User: The target is a DUF4329 domain-containing protein from the Pseudomonas syringae group.

Target sequence: MHPRKRIEKRSVDHHPGMPAFSVPFDHPDDAARYAHERIGNRRDREYGGFILVRKDGKYVATEPMNGSRFSFDPNEVFPRNDEEGYVLYPQGYDDYAIYHSHPSLQAGLEEWPEREKVTYPNSFSAGDIYAAIDDQEVCPATYLSGPDGSLIKYTLSRSAAEDTLFARSRTARHAAPE

Starting minibinder: QEVYVSVDQLNKITEKEMKSGDEMTIEVEADGDKLLLKITILRKGKSPEDAETPYRTIELKEKADQ

Model: Every structure and effect described here is computed by a structure prediction model, not measured.

User: E2→K, V5→P and V28→S together: good idea or bad idea for binding?

Model: Good idea: predicted affinity rises sharply, making this mutant the baseline. Positions 2 and 5 previously have no steady contact. In a shifted pose, K2 reaches the target's I133 and D134, despite the like charge of target R6 nearby, and P5 rests on target I129. S28 keeps the backbone pairing and adds a hydrogen bond to target Y154, giving up valine's contact with L156. Binder Y4 also engages the target's Y130, I133 and D134. This mutant alone cannot apportion the credit.

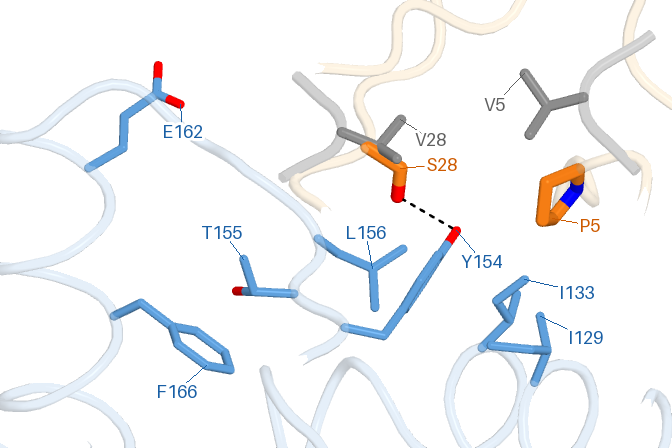
V28→S and V5→P near target I129, I133 and Y154, with old side chains gray, new ones orange and target residues blue. Throughout, dashed lines are the polar contacts of just the one model drawn; the text follows the consensus of the predictions, so the two can differ.

User: Does D22→S improve binding over the baseline?

Model: No, predicted binding declines steeply. Both residues make the same backbone hydrogen bond from this loop to target L151, so the contacts don't explain the loss.

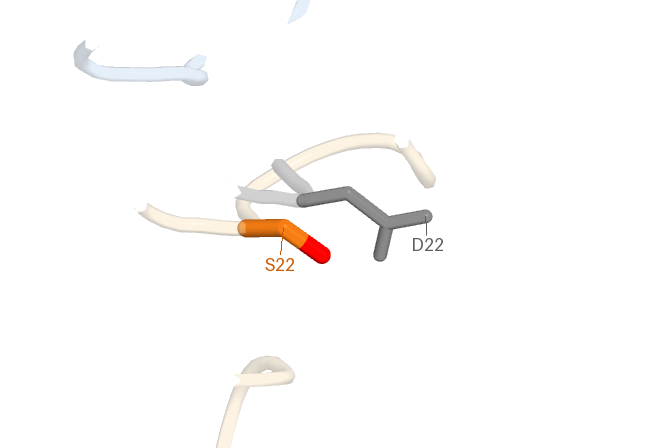
D22→S, with no target residue close enough to draw.

User: Is the interaction likely to be reinforced by D22→E?

Model: No, likely undermined, though less than with serine. The bond to target L151 persists, and binder S20 gains contact with target D148. Charge may help here, with aspartate's shorter length suiting the loop best.

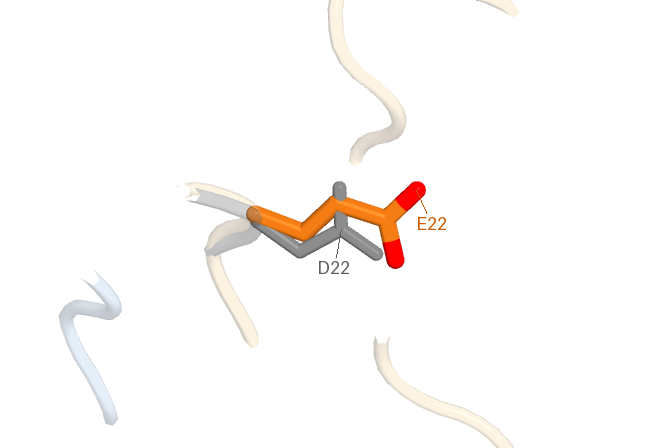
D22→E, with no target residue near enough to show.

User: Would you expect N11→R, E23→D and E29→Y to destabilise the complex?

Model: Yes, it is likely destabilised. D23 keeps the salt bridge to target R33 and adds contact with L151, while R11 holds target Y120 but loses S123. Position 29 still only grazes target S157. As the pose shifts, binder T14 leaves target S123 and binder D22 loses its bond to L151, which may outweigh the gain.

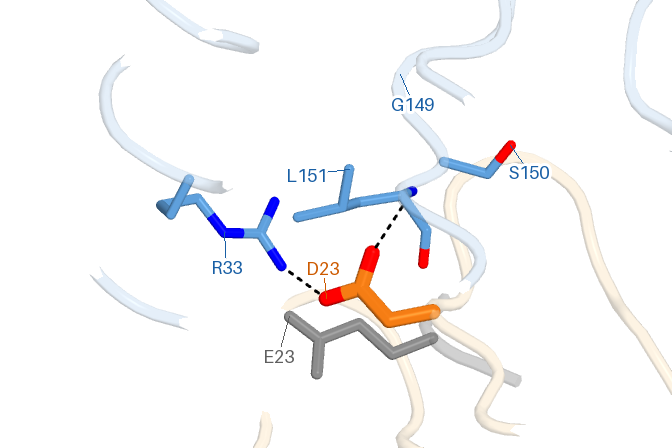
E23→D beside target R33 and L151.

User: Are E23→P, S28→N and E29→I likely to make the binder stickier?

Model: No, likely far less sticky. P23 trades the salt bridge with target R33 for contact with S150 and I152. N28 still bonds to target Y154 but loses the backbone pairing with T155 and S157, and I29 makes no steady contact. The binder shifts, gaining contacts at Y4 and P5 while V7 and N11 on its helix pull away.

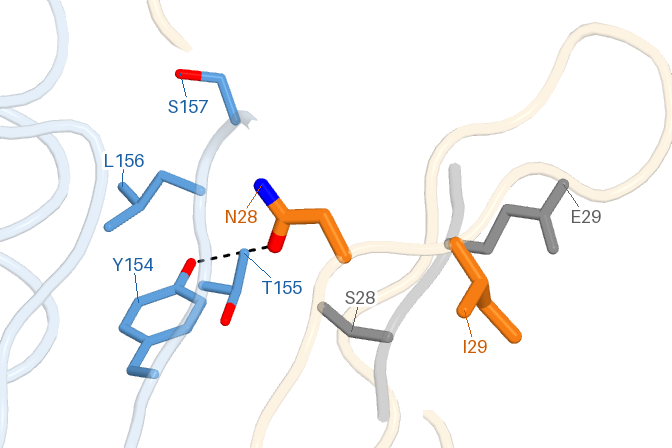
S28→N and E29→I near target Y154, T155 and S157.

User: Would M18→K make the binder better?

Model: Probably, yes: predicted binding improves, and this becomes the baseline. Methionine touches only target I152. Lysine keeps that contact and adds packing against the target's N122 and S150, a hydrogen bond to S150 and a salt bridge with D148. Its long chain and charged tip seem to suit a greasy site with an acidic rim.

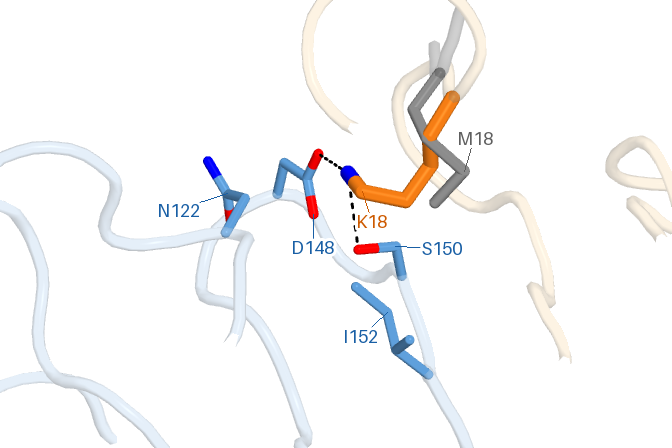
M18→K among target N122, D148, S150 and I152.

User: E15→L, S28→A and A30→V: good idea or bad idea?

Model: Bad idea; predicted binding drops sharply, and the model cannot place the binder reliably. Alanine lacks the hydroxyl that bonds to target Y154, and leucine replaces a glutamate lying against target Y120. A30 has no steady contact to lose. Any of these mutations could contribute.

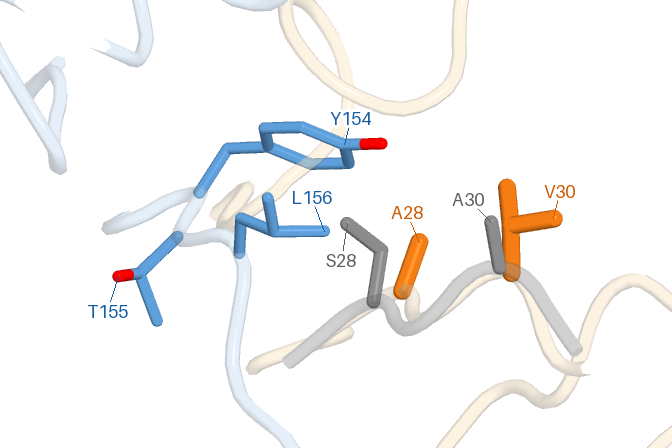
S28→A and A30→V overlaid on the baseline pose, near target Y154 and T155.

User: Is binding improved with E27→P?

Model: No, it is predicted to decline greatly, with no dependable pose. E27 lies against target T155, within the binder strand that pairs with the target's strand. Proline lacks a backbone NH and probably distorts that strand.

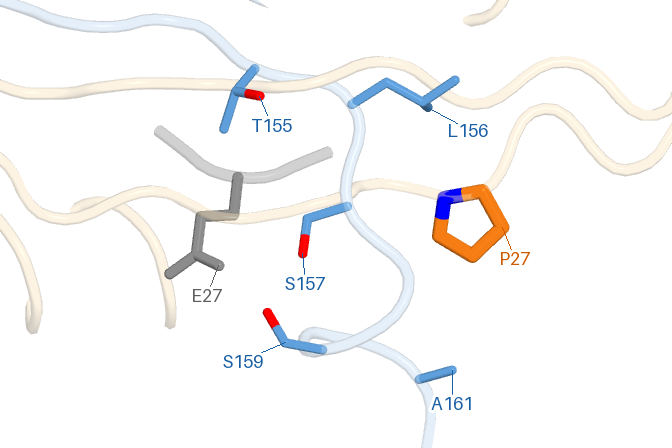
E27→P overlaid on the baseline pose, near target T155, L156 and S157.

User: Is M24→R likely to reinforce the interaction?

Model: No, it likely undermines it. Arginine keeps methionine's backbone bonds to the target's L151 and K153 and its contact with I152. However, the pose shifts, and binder K18 loses its packing on target S150 and I152. A second long, positive side chain may crowd or repel that lysine.

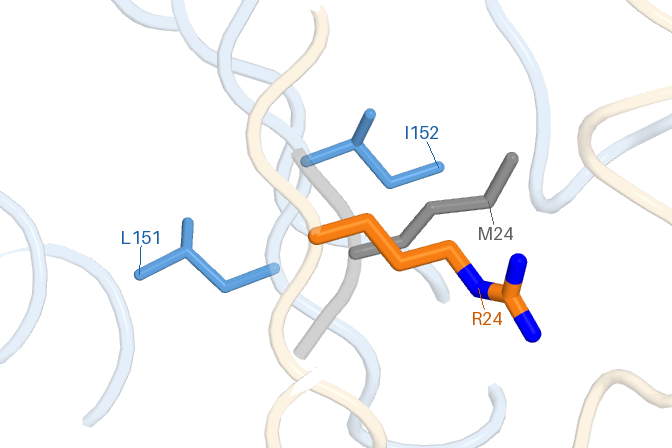
M24→R beside target L151 and I152.

User: Would Y4→V, K18→F and I26→T destabilise the complex?

Model: Yes, it is likely severely destabilised, and no trustworthy pose emerges. V4 cannot hydrogen-bond to target D134 as tyrosine does, F18 cannot form a salt bridge with target D148, and T26 offers less nonpolar surface to target Y154. Their separate costs are unknown.

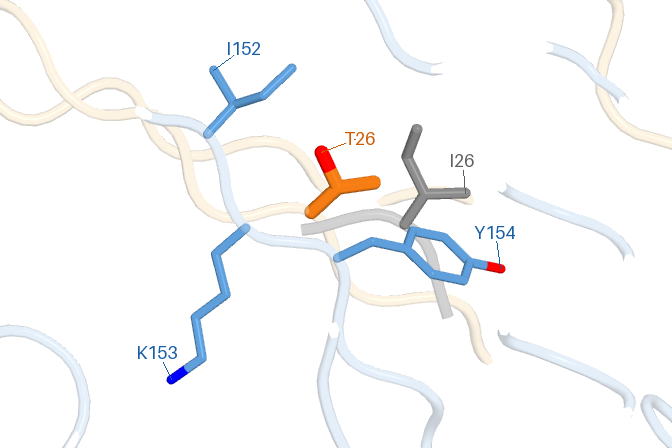
I26→T near target I152, K153 and Y154.

User: Do K18→N, G21→Q and E23→D make the binder stickier?

Model: No, likely much less sticky, with its placement uncertain. Short, neutral asparagine cannot reproduce the salt bridge to target D148. Glutamine may strain the loop where glycine's backbone bonds to that same residue, and D23 shortens the side chain facing target R33.

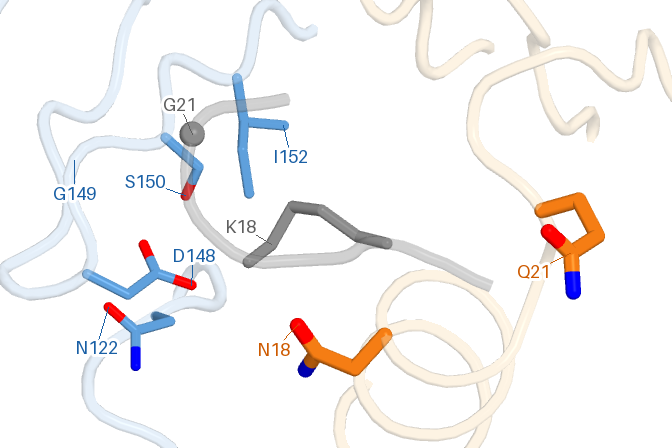
K18→N and G21→Q overlaid on the baseline pose, near target D148, S150 and I152.

User: Would reverting K2→E make the binder better?

Model: Probably not; it looks far worse. Glutamate still touches target I133 and bonds to Q136, but lysine's salt bridge with target D134 disappears. The pose shifts, and binder Y4 also loses its bond to D134. This isolates position 2 and suggests that D134 favors a positive partner.

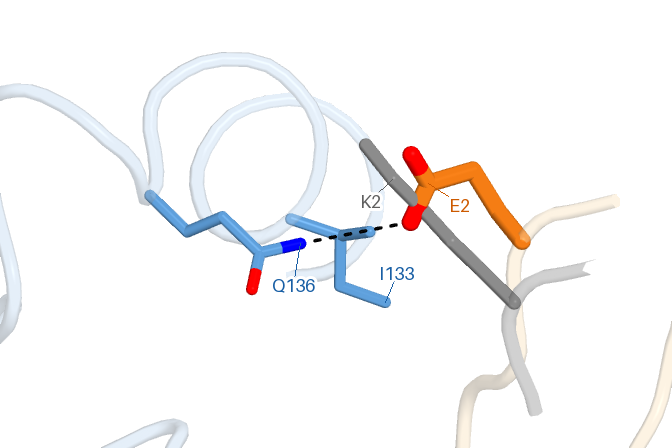
K2→E near target I133 and Q136, with the baseline binder overlaid on the mutant's pose.

User: Is L10→T a good or bad idea for binding?

Model: Bad: predicted affinity falls heavily, and the model finds no convincing pose. L10 extends from the binder's helix onto target I129. Smaller, polar threonine probably covers that hydrophobic spot poorly, and its branched shape suits helices less.

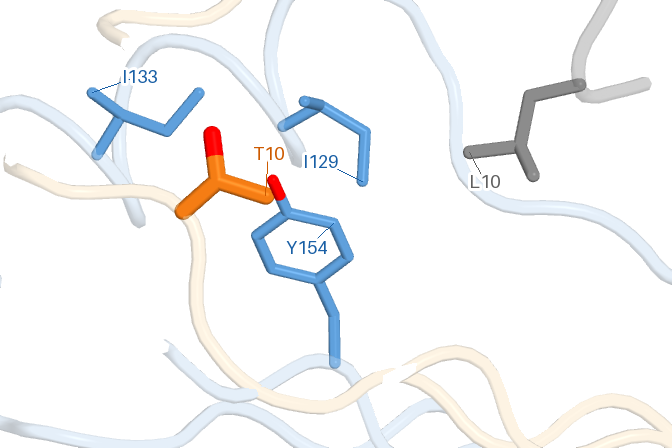
L10→T overlaid on the baseline pose, near target I129, I133 and Y154.

User: Compared with the baseline, does Y4→R improve binding?

Model: No, predicted binding is on a par, so Y4 stays. In a shifted pose, arginine keeps contact with target Y130, loses I133 and turns the hydrogen bond with D134 into a salt bridge. Charge pairing seems to offset the lost packing.

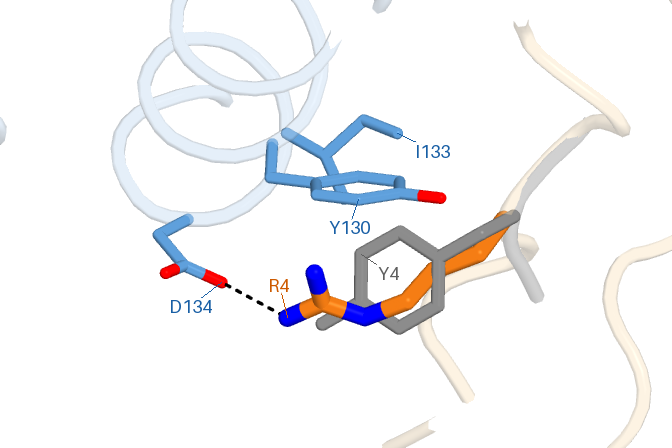
Y4→R beside target Y130, I133 and D134.

User: Are K19→Y, S20→E and A30→Y likely to reinforce the interaction?

Model: No, likely badly undermined, and the binder docks differently. K19 skims the target's D148 and S150, whereas Y19 sits at G127 and Y130. E20 loses serine's contact with target D148, perhaps through charge repulsion, and Y30 merely brushes target T119.

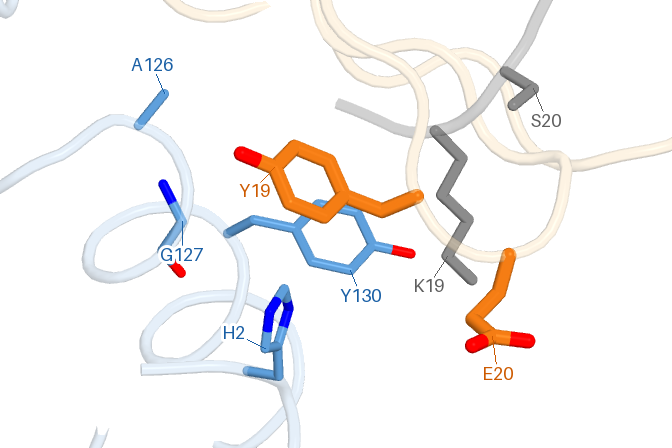
K19→Y and S20→E near target A126, G127 and Y130, with the baseline binder overlaid on the mutant's pose.

User: Would you expect L10→V, K18→P and G21→R to destabilise the complex?

Model: Yes, likely by a lot. P18 still touches the target's S150 and I152 but loses lysine's polar bonds, while R21 preserves the backbone bond to target D148. In the shifted pose, V10 meets the target's A126 and I129, but binder V7 loses both. New contacts from binder P5 and S20 apparently fail to compensate.

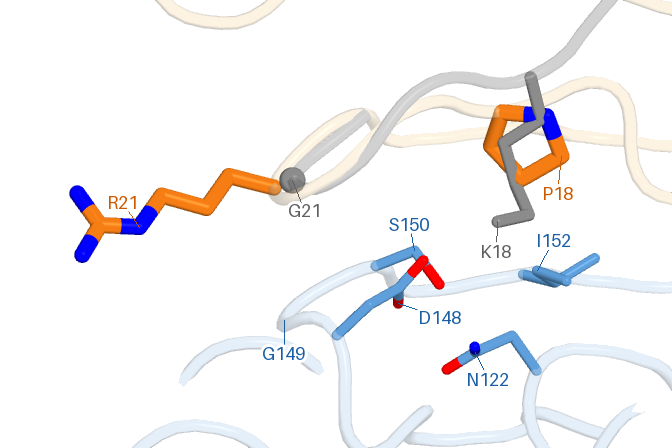
K18→P and G21→R near target D148, S150 and I152.

User: Is A30→P likely to make the binder stickier?

Model: Yes, likely stickier, so it joins the baseline. Alanine makes no steady contact and proline only grazes target S157, which explains little. Proline may instead stiffen the end of the binder's strand, beyond the paired stretch.

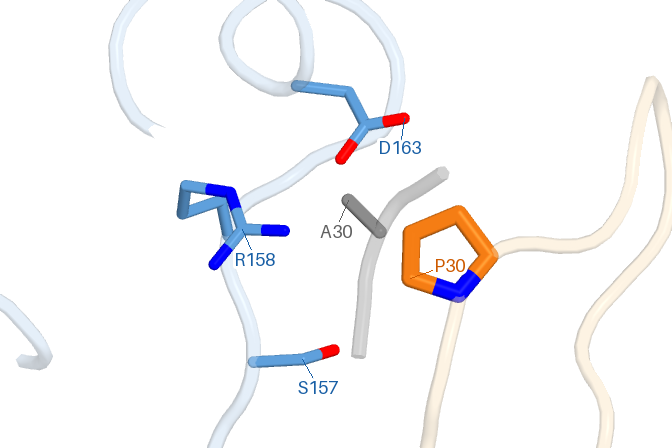
A30→P near target S157, R158 and D163.

User: Would E23→Y make the binder better?

Model: Probably not; it looks worse. Tyrosine bonds to target D29 and rests against L151, and binder E15 gains a hydrogen bond to target S123. The salt bridge with target R33 is lost, though, and seems to be worth more.

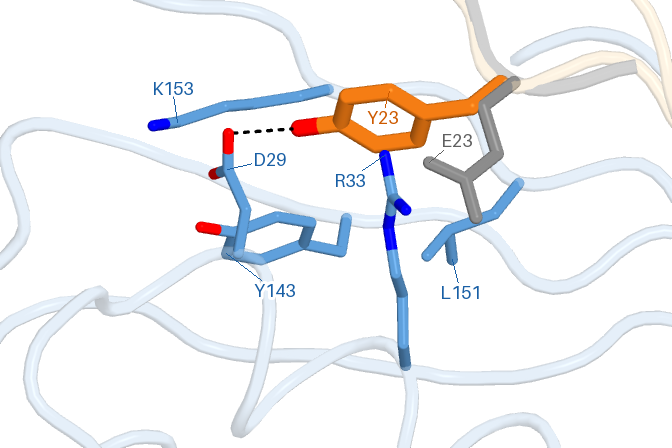
E23→Y near target D29, R33 and L151.

User: Which design is best overall, and what does this target want?

Model: The best carries E2→K, V5→P, M18→K, V28→S and A30→P. It is predicted to bind far better than the start, with a confidently modelled interface.

Final sequence: QKVYPSVDQLNKITEKEKKSGDEMTIESEPDGDKLLLKITILRKGKSPEDAETPYRTIELKEKADQ

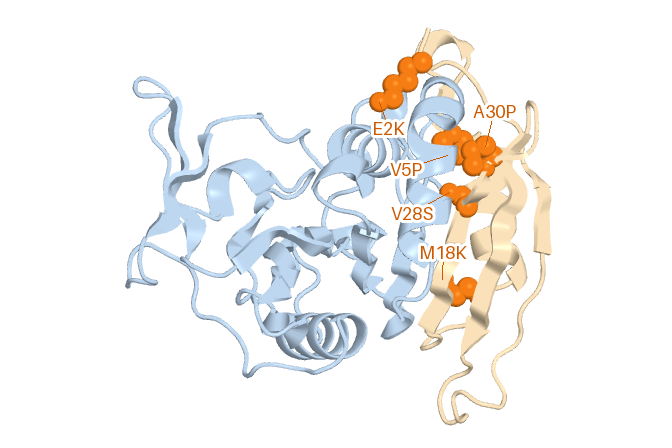
The final complex, with the target pale blue, the binder pale orange and side chains that differ from the start as orange spheres.

The predictions favor a binder whose residues 21 to 26 pair backbone to backbone with the target's D148, L151, K153 and T155. Along that strand, M24 and I26 give nonpolar cover to the target's I152 and Y154, and S28 offers Y154 a hydroxyl. Binder P5, V7 and L10 supply hydrophobic packing around target I129, while N11, T14 and E15 meet the target's Y120 and S123.

They also favor matched charges: lysine at 2 for target D134, lysine at 18 for D148 and glutamate at 23 for R33. Position 4 accepts tyrosine or arginine, both able to reach the target's Y130 and D134. Aspartate at 22 and proline at 30 are preferred for reasons the contacts leave open.

The predictions argue against glutamate at 2, threonine at 10, arginine at 24, proline within the paired strand at 27, and trading away those salt bridges for other contacts.